# Shaping a nanobody against a MerR-type helix-turn-helix domain

The starting design is a 126-residue nanobody set against an HTH MerR-type domain-containing protein from Actinomycetes. The structures and binding effects described here are all model predictions, and experiments might show something different.

Target sequence: MPATLEFDTDVKVKRSIRRRSMKIGELAARTGVSPRLIRYYEQQGLLVADRAANGYRAYTEQHVERVDRVAGLVQAGIPTRLVKVLLDAEDAAERKDPTCPREVAAQLAEELVGVQARIDCLTRSRDTIRDFLMATQHEILLRDTPAPPTPLPR

Starting nanobody: QVQLQESGGGLVQAGGSLRLSCAASGGTSSIELMAWFRQAPGKAREFAAGIEVEDGDTDYEDSVKGRFTISRDNAKNTMYLQMNSLKPEDTAVYYCAAVGPPAGAPDPGYGHETYWGKGTQVTVSS

A model of the two together, with the target as the first chain:
């Protein structure tokens, strides 16, 4: 059961700005990311905790979204350094007047080449699997095949 | 694979107490957090309490703070939720949750999973 989207299906229409604070345990349980990993993401600059009046770390719904985004990129195999670059680019793109210094733009262009190379590799891997299944006469196992009209061995 | 079994739910009068248990088995060495969530009828599942396995740090949702106490017996891989001063608003299905990487996952940065129990009903009558 995904932990994030199922909790607050009607949150987007609330006029009140919900600013509930939570501690790391709730954040971890809601995102499926352990406290150890959340602290690691923070150490890597991927996440910045707020500070409560008593000085302890506090997290908000924005942090839930952030941790979900970080975890998704990491699960897709994106190295932590690139995750930070991507998140910084996304944050900058959401500003009213986004700007991008030449040096940052050059770094992003180089990272894009790497992302494209990874896409190409995964595509070739998918094609290799598909070709092997077809060559060994197991094409009925291909996921984009419509539901069969008759039962198949499996 | 991690399996979670809740117990201890039931019917209790307002002001009463219940103690929930969640026994974890199967690949439990990778669990880093255990937690209780609850789902009242017609509402989203919400966090109630959590405990970090390694250092025992606890966290509580505001509405249960001071009334509920989470604890864990490390030797038994069992988490408990002591619920005191129960209110009709506490009526819900209570789910045990555990968070950790899949067995054999590389560290750090590998994806994590939340494992869920089947839930135990708590009903608080006025």

Residues are numbered sequentially along each chain, not by an antibody scheme.

The nanobody sits across two target helices and the loop between them. Its framework residues F37 and F47 cover the first helix at G25, E26, A29 and R30. In CDR1, L33 rests on target A28, A29 and P35, while E32 hydrogen-bonds to target S34 and forms a salt bridge with R36. In CDR2, E52 pairs with target R39, and D59 lies against target K23. From CDR3, V99 covers the target's G32, V33 and S34, and H112 meets its S34 and L37.

Each variant is compared with the reference, the best design so far, which is initially the starting nanobody. Substitution positions always refer to the nanobody.

## CDR1 and CDR3 around the target's loop

The first variant combines L to W at position 33 with P to M at position 108, and it ranks worse. Nanobody L33 lies against the small target residues A28, A29 and P35, whereas P108 only grazes target L37. The variant has no reliable pose, so its new contacts cannot be read. Tryptophan may be too bulky for that spot, but the methionine could also contribute.

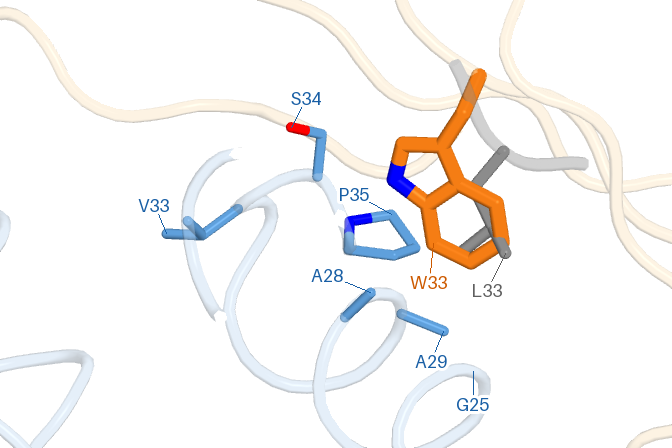
L to W at position 33 near target A28, A29 and P35, with the old side chain in gray, the new one in orange and target residues in blue. In every panel, a dashed line is a polar contact in that particular model; the text goes by what most predictions agree on, which may be fewer bonds.

Changing V to S at position 99 and Y to V at position 110 is predicted to be deleterious. Nanobody V99 covers the target loop from G32 to S34, and Y110 brushes target L37 and V74. Both substitutions remove nonpolar surface, which may explain why no dependable pose emerges.

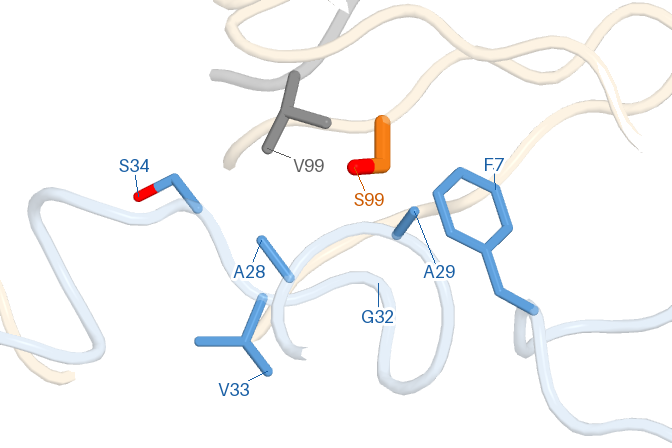
V to S at position 99, beside target G32, V33 and S34.

With L to Q at position 33 and V to E at position 99, predicted affinity decreases. The original side chains form a hydrophobic cover over the target's alanines, P35 and adjoining loop. Burying an amide and a carboxylate there would probably cost hydration with little in return, although the complex is too uncertain to show this.

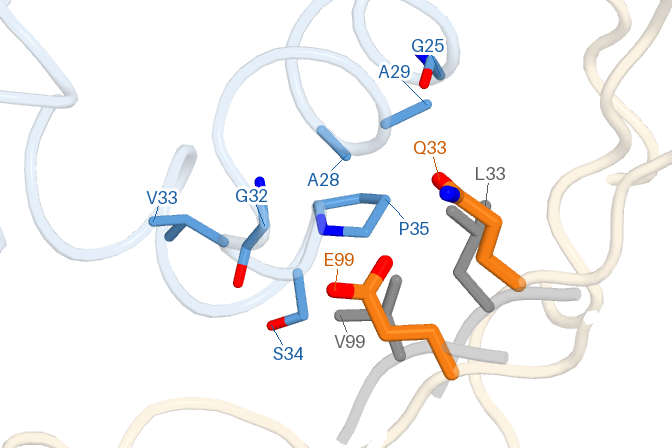
L to Q at position 33 and V to E at position 99, with target A28, A29 and G32 through P35.

A variant carrying L to K at position 33 and G to W at position 109 ranks worse. Lysine brings a charge to the nonpolar patch that leucine occupied. Tryptophan adds a large ring where glycine only skims target L37, Y41 and V74, and it also restricts the CDR3 backbone. Either could be responsible, and the model offers no trustworthy arrangement to inspect.

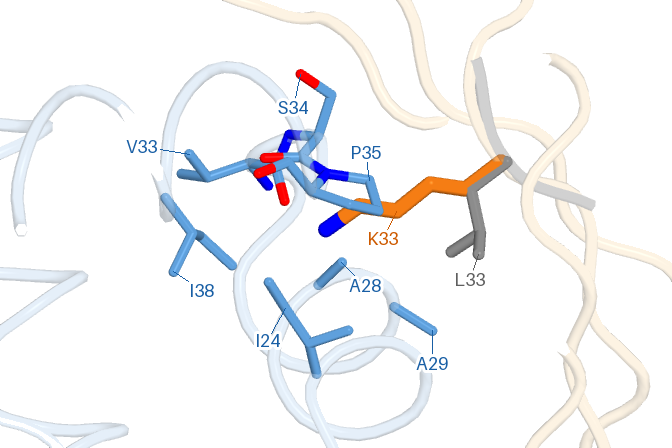
L to K at position 33, laid onto the earlier design's pose, near target A28, A29 and P35.

Pairing V to T at position 99 with D to E at position 107 lowers predicted affinity. Threonine keeps valine's shape but replaces a methyl with a hydroxyl next to the target loop. Nanobody D107 has no lasting contact with the target. That makes position 99 the likelier cause, though the pose is unresolved and an effect on CDR3 shape remains possible.

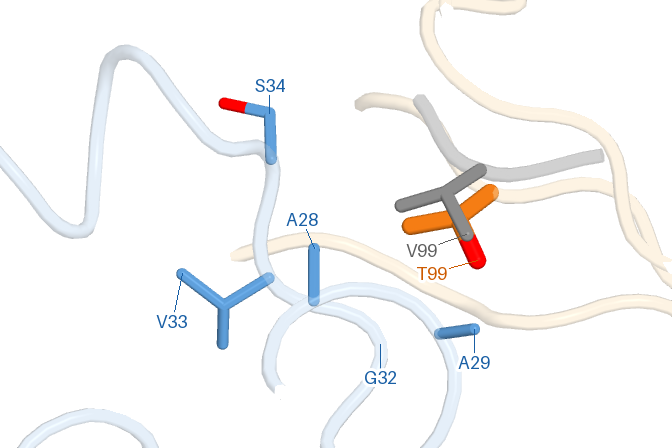
V to T at position 99, facing target G32, V33 and S34.

## The acidic contacts and the neighboring CDR3

Substituting E to L at position 52 and D to A at position 59 is predicted to be deleterious. Nanobody E52 rests on target P35 and forms a salt bridge with R39, which leucine cannot do. Nanobody D59 is more ambiguous, lying against target K23 but near the like-charged E26. Any relief of that repulsion seems insufficient to offset the losses, and the variant cannot be placed with confidence.

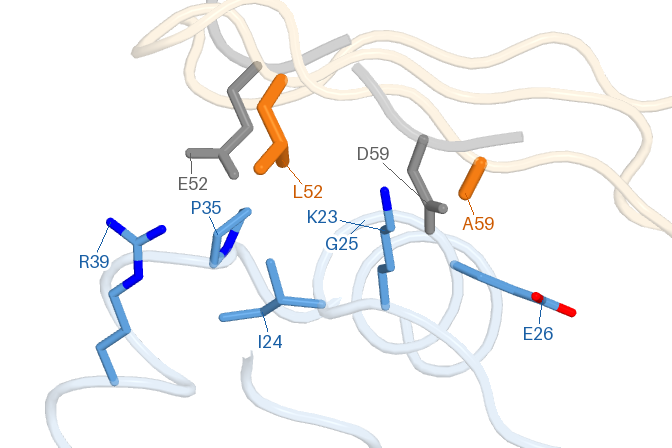
E to L at position 52 and D to A at position 59, with target K23, E26, P35 and R39.

V to S at position 99, this time with P to L at position 108, ranks worse. Serine again offers the target loop a smaller, more polar partner, while leucine removes proline's backbone constraint near target L37. No convincing pose results. Serine now features in two poorer variants, which is suggestive but does not isolate its effect.

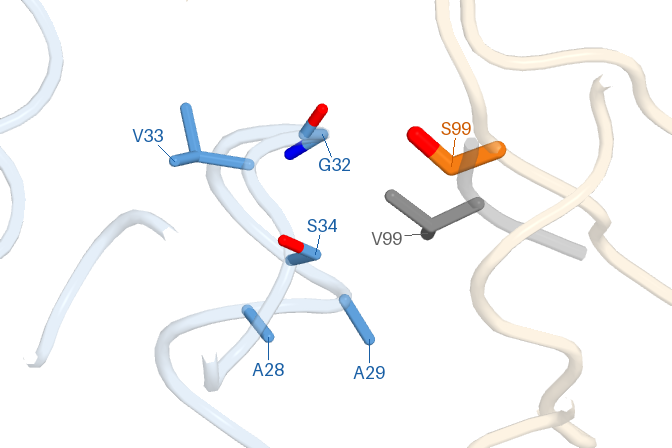
V to S at position 99, with target A28, A29 and the G32 to S34 loop.

Predicted affinity falls with E to Q at position 32 and G to D at position 109. Glutamine could keep glutamate's hydrogen bond to target S34, but not its salt bridge with R36. Aspartate meanwhile introduces a charge near target L37, Y41 and V74. Both are plausible penalties, and the uncertain pose cannot separate them.

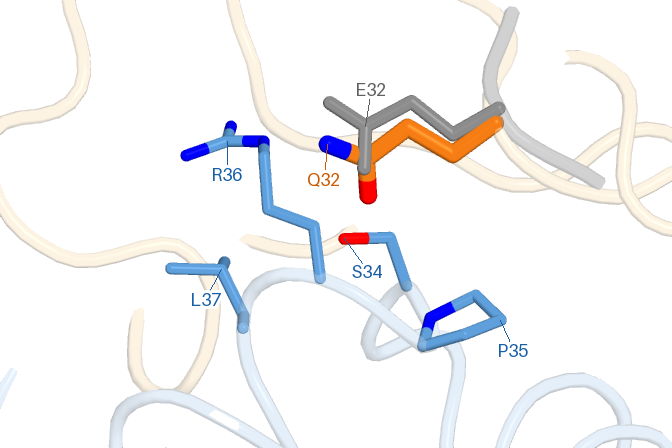
E to Q at position 32, laid onto the earlier design's pose, beside target S34 and R36.

The combination of V to T at position 99 and P to Y at position 108 ranks worse. It puts a hydroxyl against the target loop and a large ring where proline made only a glancing contact with target L37. The modelled complex is again unreliable. Every replacement of nanobody V99 so far is more polar and belongs to a poorer variant, consistent with a preference for a hydrophobic side chain. The starting design remains the reference.

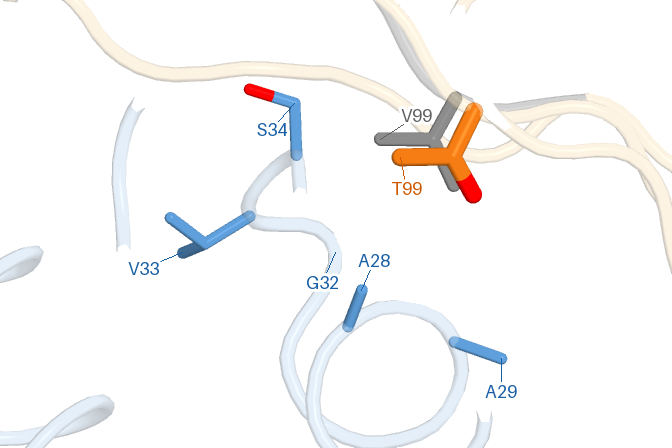
V to T at position 99, near target A28, A29, G32, V33 and S34.

## The far side of CDR3 and the CDR2 backbone

G to I at position 111 together with T to S at position 114 is predicted to be beneficial. Isoleucine just reaches target Q75, where glycine had no steady contact. Serine keeps threonine's faint touch on target G32 but not on A29. More happens nearby: nanobody Y110 settles against target V74, H112 gains a hydrogen bond to the backbone of target S34, and D59 meets target G25. The benefit may therefore come from better seating of the whole loop. Both substitutions enter the reference.

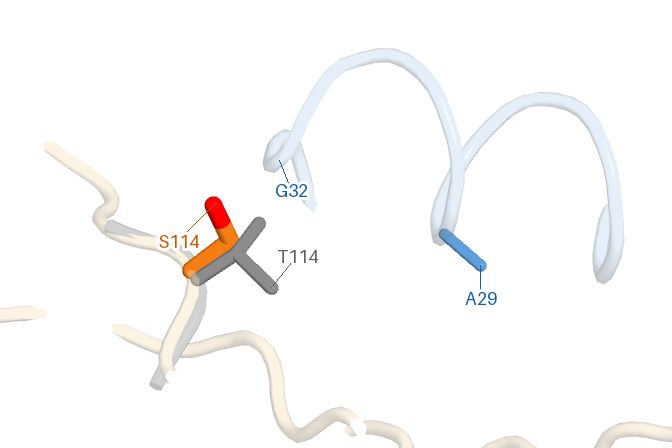
T to S at position 114, next to target A29 and G32.

Adding P to L at position 101 and H to S at position 112 increases predicted affinity. Proline had no stable contact, whereas leucine lies across target S34, R36 and L37. Serine gives up histidine's packing on S34 and L37 and its bond to the S34 side chain, but keeps the backbone hydrogen bond and rests on target V33. The smaller residue may make room for the leucine, so the pair could work together.

The pose also shifts. Nanobody E32 gains packing on target R36 and a hydrogen bond to its backbone, and L33 reaches target G25, which nanobody F47 and D59 leave. This variant becomes the reference.

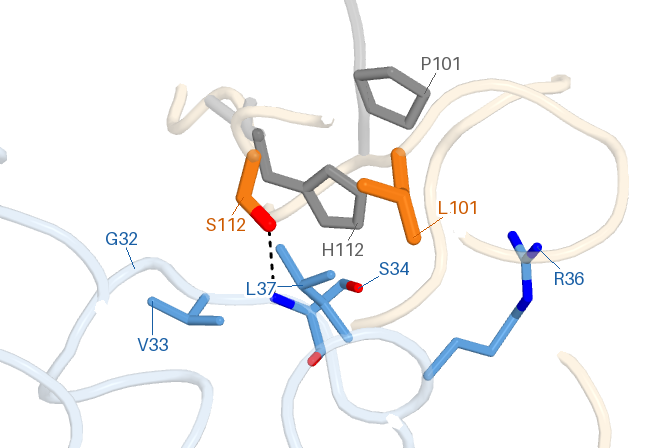
H to S at position 112 and P to L at position 101, around target V33, S34, R36 and L37.

T to V at position 58 with P to L at position 102 is predicted to be neutral. Nanobody residue 58 hydrogen-bonds to target K23 through its own backbone, so valine preserves the bond. Leucine loses the backbone hydrogen bond that P102 made to target R36, while nanobody E54 gains a salt bridge to that arginine. The loss and gain may roughly cancel, and neither substitution is kept.

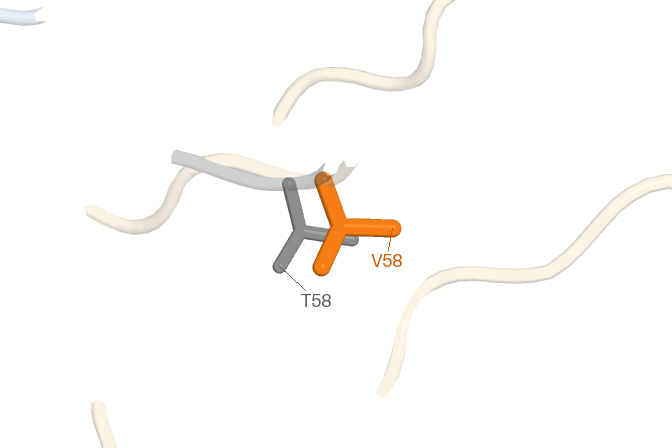
T to V at position 58, with no target residue close enough to be drawn.

## The contacts at positions 33 and 112

A variant with L to F at position 33 and D to Y at position 107 ranks far worse. Phenylalanine retains target G25, A28 and P35 but loses A29, and tyrosine, like aspartate, finds no steady partner. The pose moves: nanobody E32 loses its packing and backbone bond at target R36, and F47 slips off target A29. New contacts, including a salt bridge from nanobody D59 to target K23, do not compensate. The rigid ring at position 33 may force the shift, although the tyrosine cannot be excluded.

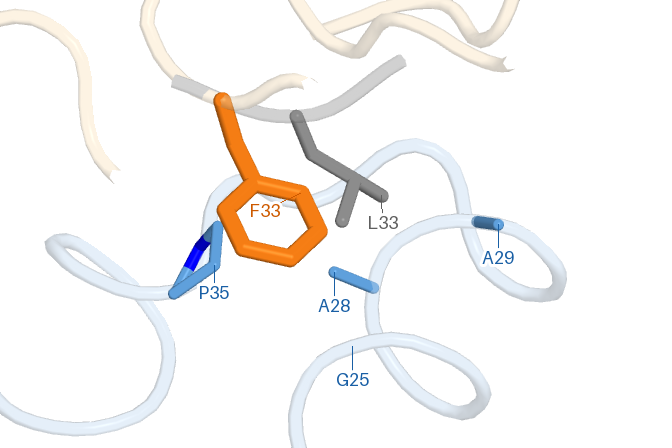
L to F at position 33, against target G25, A28, A29 and P35.

Predicted affinity drops sharply with P to E at position 108 and S to Y at position 112. In the current reference, nanobody P108 rests on target Y40, and S112 fits against target V33 while bonding to the S34 backbone. Glutamate is a poor stand-in for proline's ring, and tyrosine probably crowds the space beside nanobody L101. No credible pose is available to confirm either idea.

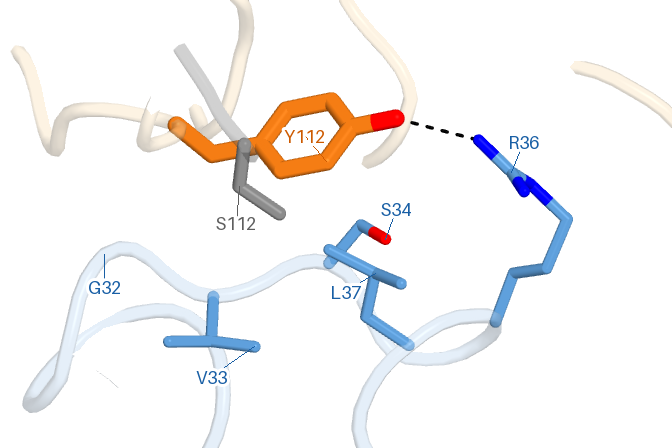
S to Y at position 112, near target V33, S34, R36 and L37.

P to T at position 108 plus S to V at position 112 is predicted to be strongly deleterious. Threonine loses the contact with target Y40 and only brushes V74. Valine lies on target G32 instead of V33, and the hydrogen bond to the S34 backbone disappears. Nanobody T58 also loses its bond to target K23, and I111 its packing on target Q75. Valine has no side-chain hydrogen-bonding group, so size may not be all that matters at position 112, though the lost proline could be just as important.

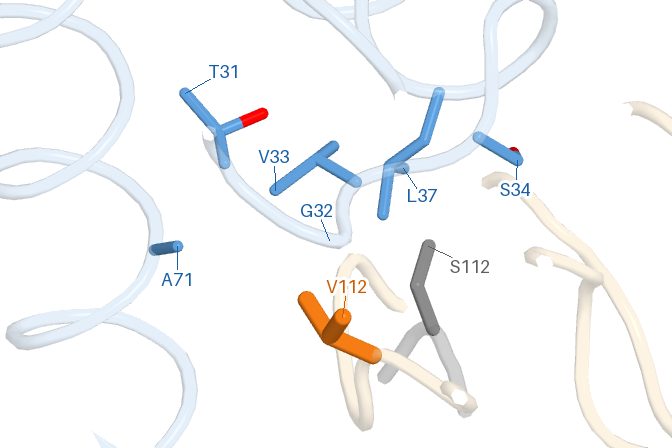
S to V at position 112, beside target G32, V33 and S34.

With L to V at position 33 and A to P at position 105, the design ranks better. Valine keeps target G25 and P35 while releasing A28 and A29. Proline, like alanine, only grazes target R36, but may stiffen CDR3. Nanobody E32 gains packing on target P35, E52 on G25 and D59 on E26. In exchange, E52 loses its salt bridge to target R39, and D59 a hydrogen bond to the backbone of target E26. A smaller hydrophobic residue may let its neighbors sit closer, though the credit belongs to the pair. Both substitutions are kept.

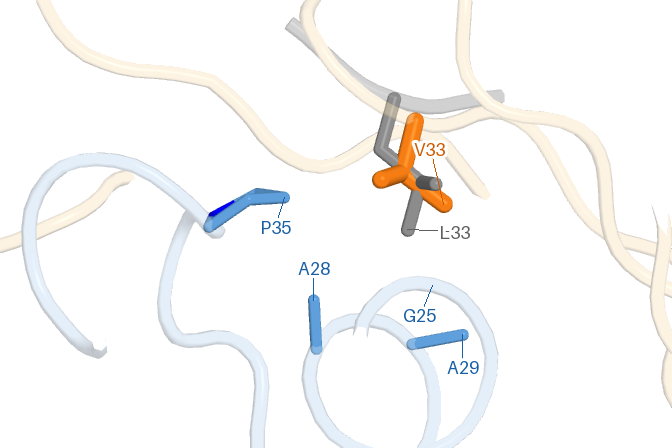
L to V at position 33, with target G25, A28, A29 and P35.

## The resulting interface

This last variant is the best overall, carrying V33, L101, P105, I111, S112 and S114. It ranks far better than the starting nanobody, and its predicted interface is moderately confident.

Final nanobody: QVQLQESGGGLVQAGGSLRLSCAASGGTSSIEVMAWFRQAPGKAREFAAGIEVEDGDTDYEDSVKGRFTISRDNAKNTMYLQMNSLKPEDTAVYYCAAVGLPAGPPDPGYISESYWGKGTQVTVSS

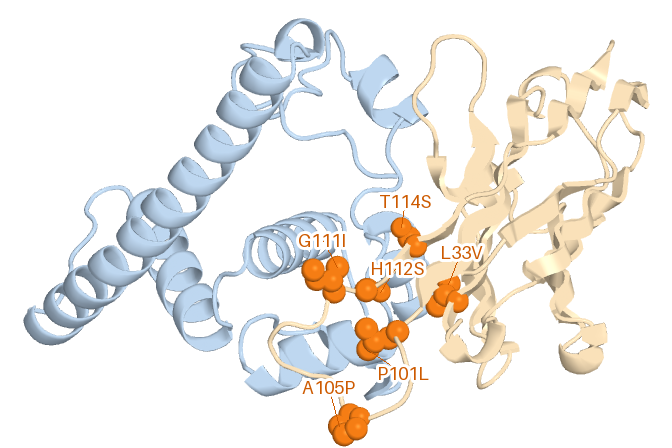
The whole final complex, with the target in pale blue, the nanobody in pale orange and side chains that differ from the start as orange spheres.

## What the predictions favor against this target

Because substitutions come in pairs, each preference is an inference. The predictions favor compact hydrophobic side chains at the center: valine at nanobody position 33 against target G25 and P35, and valine at position 99 over the G32 to S34 loop. Framework F37 and F47, never varied, cover target A29 and R30.

Along the target's second helix, the favored arrangement has nanobody L101 on R36 and L37, with P106 and P108 on Y40. Nanobody I111 extends the interface to target Q75. Position 112 suits a small hydrogen-bond donor, serine, directed at the target's S34 backbone.

The target's basic residues are matched by acids and backbone groups. Nanobody E32 and the backbone at positions 102 and 104 engage target R36, while D57, D59 and the backbone at position 58 engage target K23. The salt bridge to target R39 appears dispensable.

The predictions argue against aromatic or polar residues at position 33, polar residues at position 99, and tyrosine or valine at position 112. They also discourage replacing nanobody P108 or G109, neutralizing E32, or removing the acids at positions 52 and 59 together.